The starting design was an 80-residue minibinder that laid three helices and a strand against a RES domain-containing protein from Geobacteraceae.

Target sequence: MEEYCFCAFSAHATNPSRWSDGSFRIWQGAQAVATAIHEALHHAARIFVSRYGAKALDDWEEERTLVSAECTALLVDVTGLSSRYGWLVEEDHSRCQELGRFIRDRHQPGVLYDSARHTGGVCAAIFHRDALGSPKMAESVTFTISGGTLIATDASGKEVASRPTP

Starting binder: MEDALEKLYDDFLKEISKLIEEDPDFLEKEDKINELFDDFEENAKKIAEENGEDEESLYNKIRKIGKKLEFYVAADDGSV

Modelled complex:
């Protein structure tokens, strides 16, 4: 269970993300299920357009599993600052990556920040695996595409999020 | 020791947040932030020494101080 849920900390090659330039591994999650789904839909939409084009697959379907973890560490809190510091939510991650590296080099466990993908949502970037524990697998969500819009549907068949393709 | 360390860390995080709010170019002026980190590290090490703990034990405790928060990710099996 823990190896599956925390594989982001594995020795595999890492890609840059909002809080890491790729020189160290991080685990990123959201405080709410809805926020996690919006984050995942954004990521899927970018990959979808890159791989298939916006019109290519009206019957496309992928599944995601909701996983949760507990964090007991105090985190550097930059929530509520995105209106002052627009770079916290911009597509250019270079300044977030500088702050993330600065915080990690000082042995801090991570950062709380506003979701760029779900207004009002809060995310965390965790820099050390031992700050996380008690992993749980939860319900699945299904991503589909219809008319250029990615849609997330819960196990009961209810739409819980949507995002147009870029 | 944990109560004292938690209070020190909470005060430190509030000071960092205040500095970030007051200085819009804090990344260019990281010396001010470094002073806060250095002060925190010095005081945390004093607390650890007073309780017979070494530096590794201190940093492990820092990673576990705080309220439990739950975080979610919508994972693609083993692809995270």
């Amino acid at each position: 269970m823990e190896e599956y849920c925390f594989c982001a900390f594995s020795a595999h090659a890492t890609n840059p993300s909002r809080w890491s330039d790729g020189s160290f591994r991080i685990w990123q999650g959201a405080q709410a299920v809805a926020t996690a789904i919006h984050e995942a839909l954004h990521h899927a939409a970018r990959i979808f357009v890159s791989r298939y084009g916006a019109k290519a697959l009206d019957d496309w379907e992928e599944e995601r599993t909701l996983v949760s973890a507990e964090c007991t560490a105090l985190l550097v809190d930059v929530t509520g600052l995105s209106s002052r510091y627009g770079w916290l939510v911009e597509e250019d991650h270079s300044r977030c990556q500088e702050l993330g590296r600065f915080i990690r080099d000082r042995h801090q466990p991570g950062v709380l920040y506003d979701s760029a993908r779900h207004t009002g949502g809060v995310c965390a970037a965790i820099f050390h695996r031992d700050a996380l524990g008690s992993p749980k697998m939860a319900e699945s969500v299904t991503f589909t595409i219809s008319g250029g819009t990615l849609i997330a549907t819960d196990a009961s068949g209810k739409e819980v999020a949507s995002r147009p393709t870029p | 020791m944990e109560d004292a360390l938690e209070k020190l860390y909470d005060d430190f995080l509030k000071e960092i947040s205040k500095l970030i709010e007051e200085d819009p170019d804090f990344l260019e002026k990281e010396d001010k932030i470094n002073e806060l980190f250095d002060d925190f590290e010095e005081n945390a090490k004093k607390i650890a020494e007073e309780n017979g703990e070494d530096e590794e034990s201190l940093y492990n405790k820092i990673r576990k101080i705080g309220k439990k928060l739950e975080f979610y990710v919508a994972a693609d099996d083993g692809s995270v």

All structures and binding outcomes here were computed, not measured.

The binder's first helix ran along the target loop around Leu74 to Leu81, and the loop after it reached target Trp87 and Leu99. The second helix covered target Phe102 and Arg106, and the third met target His107, Pro109 and Asp130. The binder's strand paired with the target's strand from Thr65 to Cys71, setting binder Phe71 among target Trp27, Leu112 and Ala124.

The first variant combined E21Q and Y72P. Binder Glu21, in the first helix, had touched target Leu81 and Arg84. Binder Tyr72, in the strand, had made a backbone hydrogen bond with target Ala30 and rested on Gln31, Ala32, Val33 and Ser68. As far as binding went, the pair was predicted to be detrimental. The binder could no longer be placed reliably. I suspected the proline, which lacks the amide hydrogen used in strand pairing, but the swaps were not separated.

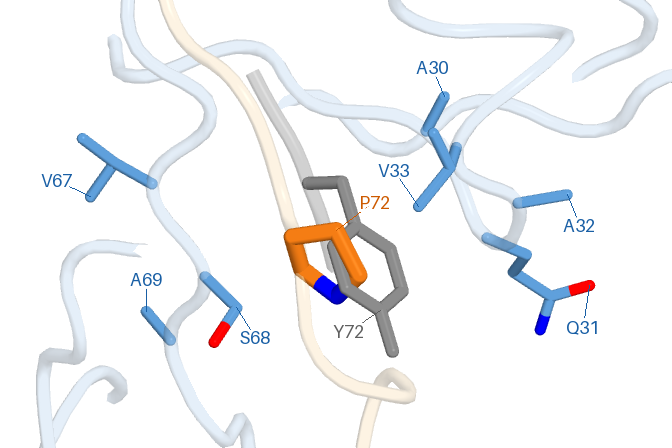
Y72P laid onto the earlier pose, with the old side chain gray, the new one orange and target residues, including Ala30, Val33 and Ser68, blue. The close-ups each come from a single predicted structure, whose polar contacts are dashed; the discussion ignores those that don't recur across predictions.

A75G removed the methyl from a binder strand residue whose backbone paired with target Thr65. My read of the prediction was probably no real difference in affinity. Glycine kept that hydrogen bond, which needs no side chain, and the starting design stayed in place.

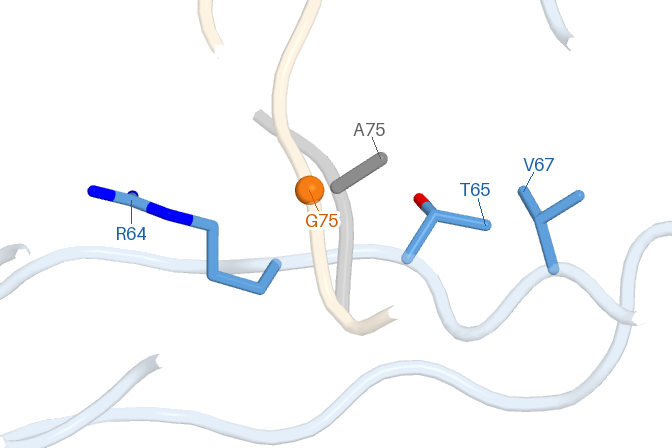
A75G beside target Arg64, Thr65 and Val67.

Next came Y9Q with E28D. Binder Tyr9, in the first helix, had leaned on and hydrogen-bonded to target Leu74 and Gln108, while binder Glu28, in a loop, had no lasting contact. Predicted affinity stood far above that of the start, making this the best design so far. Gln9 still touched Leu74 and bonded to Gln108, and Asp28 remained free. Elsewhere, binder Phe12 reached target Gln108 and binder Glu41 formed a salt bridge with target Arg106, though some contact with target Tyr85 went. A slimmer residue 9 may have let the helices settle differently, but neither swap could be credited alone.

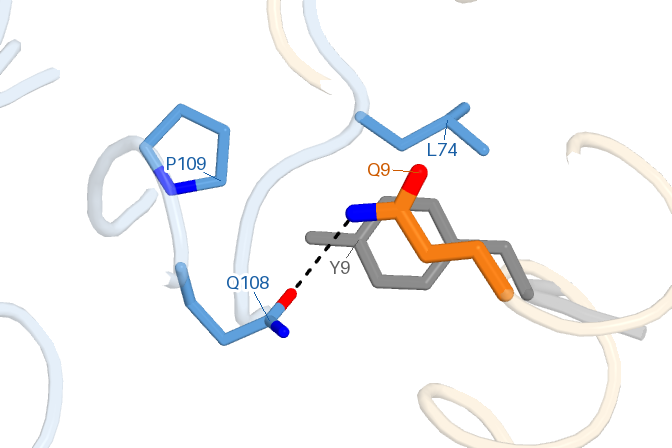
Y9Q beside target Leu74, Gln108 and Pro109.

On that background, consider Y72L, which replaced the binder ring lying across target Gln31, Ala32, Val33 and Ser68. Modelled affinity was sharply lowered. Leucine kept the backbone bond to target Ala30 and still met Ala32 and Ser68, but lost Gln31 and Val33. Its shape probably suited this patch poorly, particularly around Val33.

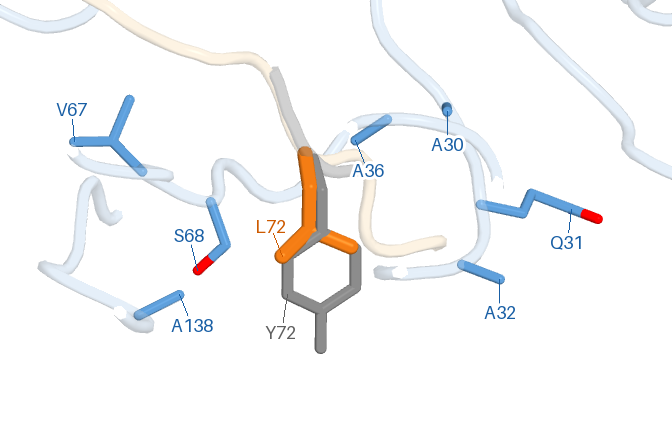
Y72L among target Ala30, Gln31, Ala32 and Ser68.

F26R and I62N changed two hydrophobic binder residues: Phe26, in the loop against target Trp87 and Leu99, and Ile62, in the third helix against target Pro109. For predicted binding, the combination was strongly detrimental, and no dependable pose emerged. Putting polar groups on nonpolar surfaces was a plausible cause, though either swap could have dominated.

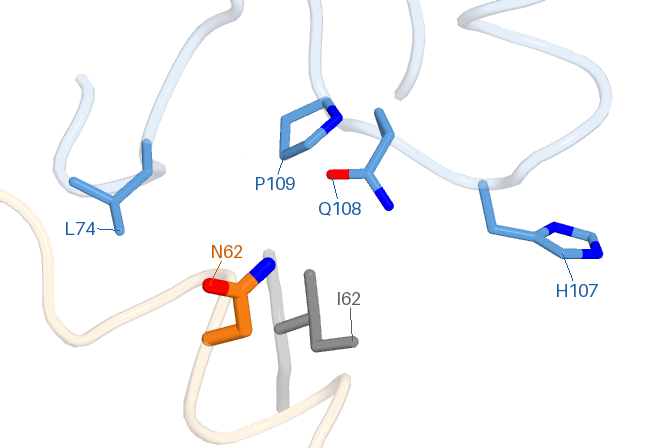
I62N near target His107, Gln108 and Pro109.

Another variant paired F26M, at that same binder contact with target Trp87 and Leu99, with D38E, where binder Asp38 in the second helix had formed a salt bridge with target Arg106. I read the prediction as probably a large loss in affinity. Neither new residue held a steady contact, and binder Glu41 also lost its bridge to Arg106. Both swaps look conservative, but the flat ring, the shorter acid's reach, or both apparently mattered.

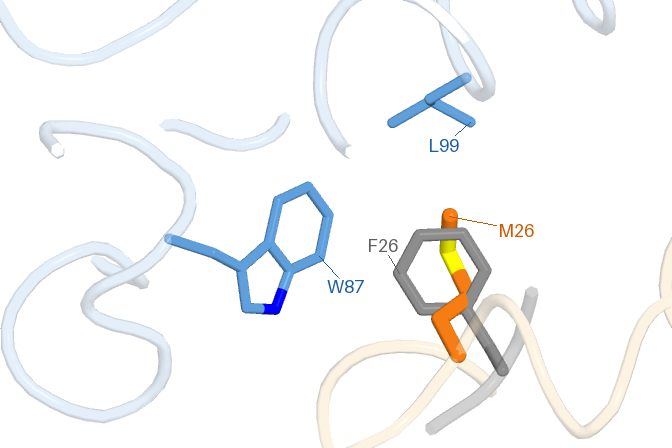
F26M with target Trp87 and Leu99.

S17R lengthened a serine in the binder's first helix that had hydrogen-bonded to the backbone of target Asp77. Computed affinity stood above that of the best design so far, and the swap was kept. Arginine preserved that bond, added a salt bridge to Asp77, bonded to the backbone of target Thr79 and lay against Leu81. A long, positive hydrogen-bond donor seemed well matched to a loop offering an acid and backbone carbonyls. Nearby contacts shifted too, with binder Asp28 now pairing with target Arg95.

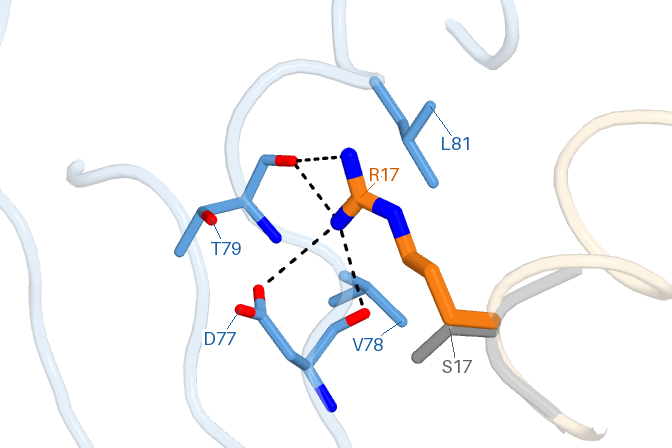
S17R alongside target Asp77, Thr79 and Leu81.

Then take I33L with E70L. Binder Ile33, in the second helix, had rested on target Phe102, and binder Glu70, in the strand, had touched and hydrogen-bonded to target Ser68. Expected affinity was raised, so both swaps were carried forward. Each leucine kept its predecessor's partner, without the bond to Ser68, while binder Ile20 gained packing on target Tyr85 and binder Glu30 on target Phe102. The fit around Phe102 may have improved, but the contacts did not show which swap helped.

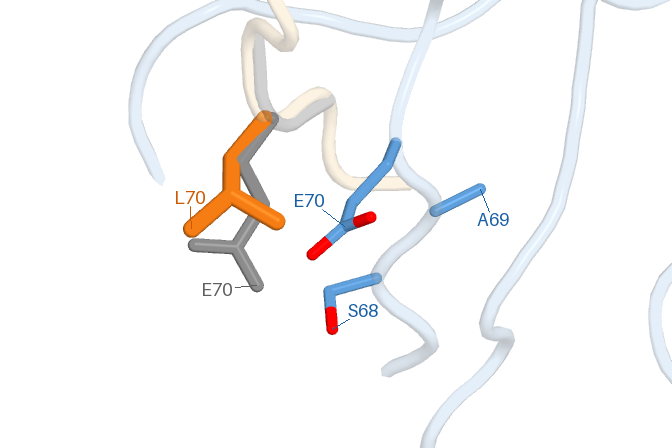
E70L over target Ser68, Ala69 and Glu70.

S79L altered a serine in the binder's tail that had no stable contact with the target. As for binding, it was predicted to be neutral and was not kept. Leucine found no partner either, so its extra hydrophobic surface presumably went unused.

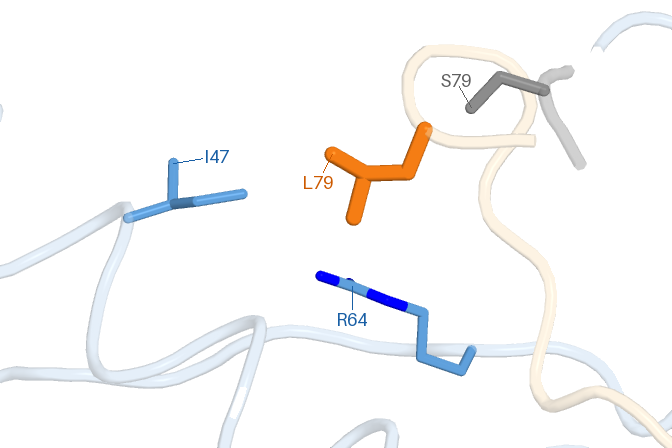
S79L with target Ile47 and Arg64, the old binder laid onto the new pose.

L70K and V73A both fell in the binder's strand, where Leu70 had touched target Ser68 and Val73 had sat against target Trp27 and Val67. My read of the modelling was probably no real change in affinity. Lysine still lay on Ser68, and alanine kept Trp27 and the backbone bond to Val67, giving up its packing on that valine. Intact strand pairing may have been enough.

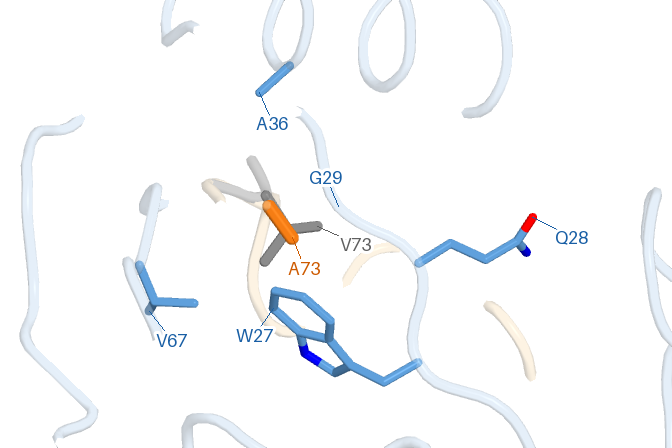
V73A near target Trp27, Ala36 and Val67.

Y72I put a beta-branched residue in place of the binder tyrosine covering target Gln31, Ala32, Val33 and Ser68. Predicted affinity stood level with that of the best design so far, so tyrosine stayed. Isoleucine held the bond to target Ala30 and touched Ala32, Val33 and Ala36. Unlike leucine earlier, it reached Val33, and beta-branching favors strands; either could explain why it was tolerated.

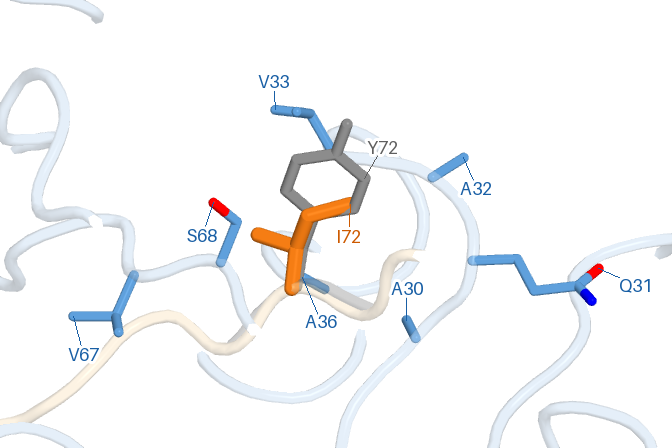
Y72I among target Ala30, Ala32, Val33 and Ala36.

Consider L70K alone, replacing the binder leucine on target Ser68. Modelled affinity was neither raised nor lowered. Lysine kept the contact, probably because its aliphatic stem could stand in for leucine.

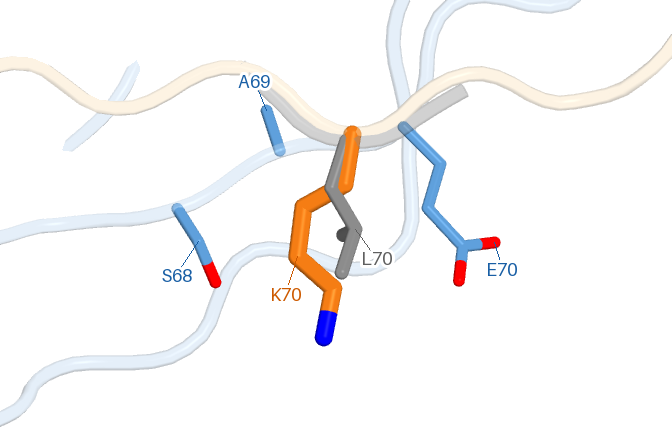
L70K over target Ser68, Ala69 and Glu70.

I16K came together with Y72F. Binder Ile16, in the first helix, had only grazed target Val76, while binder Tyr72 had covered target Gln31 to Val33 and Ser68. Where binding was concerned, the pair was computed to be strongly detrimental. Yet phenylalanine kept the tyrosine's contacts, and lysine met target Val76 and the backbone of Asp77. Nearby, binder Leu13 lost target Leu75 and binder Arg17 lost target Leu81, while other contacts formed. Lysine may have unsettled the first helix, but a role for the missing hydroxyl could not be excluded.

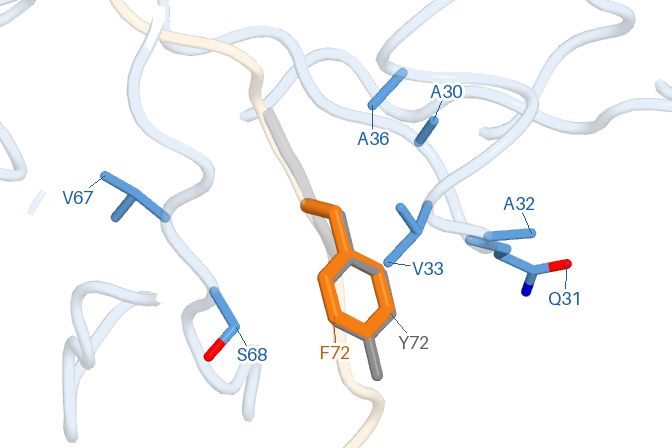
Y72F among target Gln31, Ala32, Val33 and Ser68.

L69Q changed a binder strand residue that had met target Cys71 only backbone to backbone. I took the prediction to mean probably no real difference in affinity. Glutamine made the same bond, suggesting that the side chain mattered little.

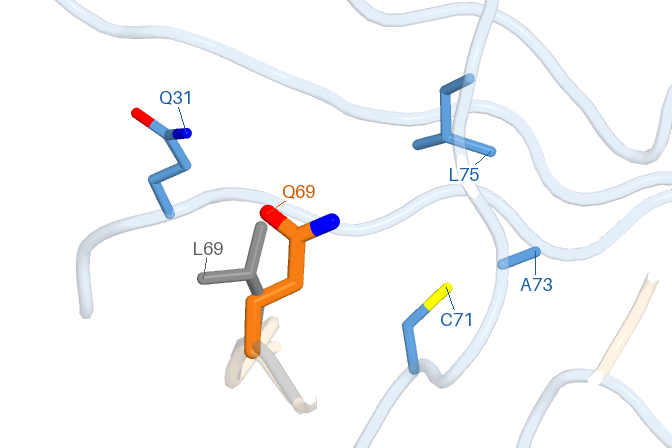
L69Q near target Gln31, Cys71 and Leu75.

V73A was also tried alone, trimming the binder valine against target Trp27 and Val67. Expected affinity stood level with that of the best design so far. Alanine again retained Trp27 and the backbone bond to Val67, so the extra bulk seemed dispensable.

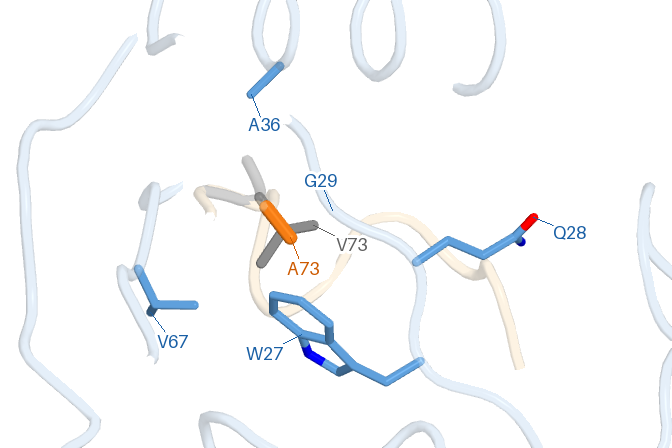
V73A with target Trp27, Gly29 and Val67.

Now take L69Q with Y72I, changing both the binder leucine paired with target Cys71 and the binder tyrosine over target Gln31 to Val33 and Ser68. Predicted affinity was neither raised nor lowered. Both backbone bonds survived, and isoleucine touched target Ala32, Val33, Ala36 and Ser68. Each swap appeared to be tolerated much as it had been alone.

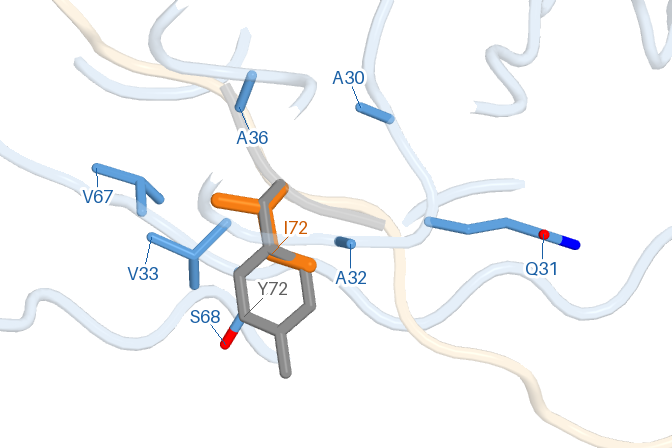
Y72I beside target Ala32, Val33, Ala36 and Ser68.

The best design overall carried Y9Q, S17R, E28D, I33L and E70L. Its interface was modelled with confidence, and it was predicted to bind far better than the start.

Final binder: MEDALEKLQDDFLKEIRKLIEEDPDFLDKEDKLNELFDDFEENAKKIAEENGEDEESLYNKIRKIGKKLLFYVAADDGSV

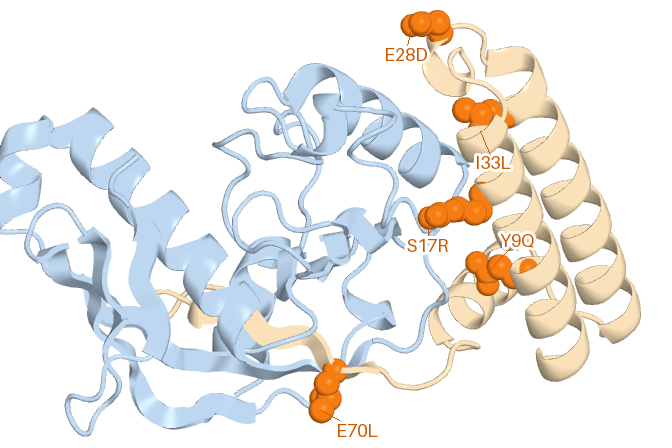
The final complex, with the target pale blue, the binder pale orange and the side chains that differ from the start as orange spheres.

The predictions favored a binder whose strand paired with target Thr65 to Cys71, with binder Phe71, never varied, tucked in beside it. Binder positions 69, 70 and 73 tolerated the side chains tried. Position 72 was choosier, doing best with tyrosine or isoleucine reaching target Val33. In the first helix, the preference was for arginine at 17, facing target Asp77, and glutamine at 9, tested only alongside Asp28. Leucines at 33 and 70 likewise helped as a pair. The best design also kept binder Phe26 on target Trp87 and Leu99, binder Ile62 on target Pro109, and binder Asp38 and Glu41 around target Arg106.

The clearest thing to avoid was leucine at binder position 72. On the less certain evidence of paired swaps, the predictions also argued against proline in the strand, lysine at 16 together with phenylalanine at 72, and giving up the aromatic ring at 26, the short acid at 38 or the hydrophobic side chain at 62.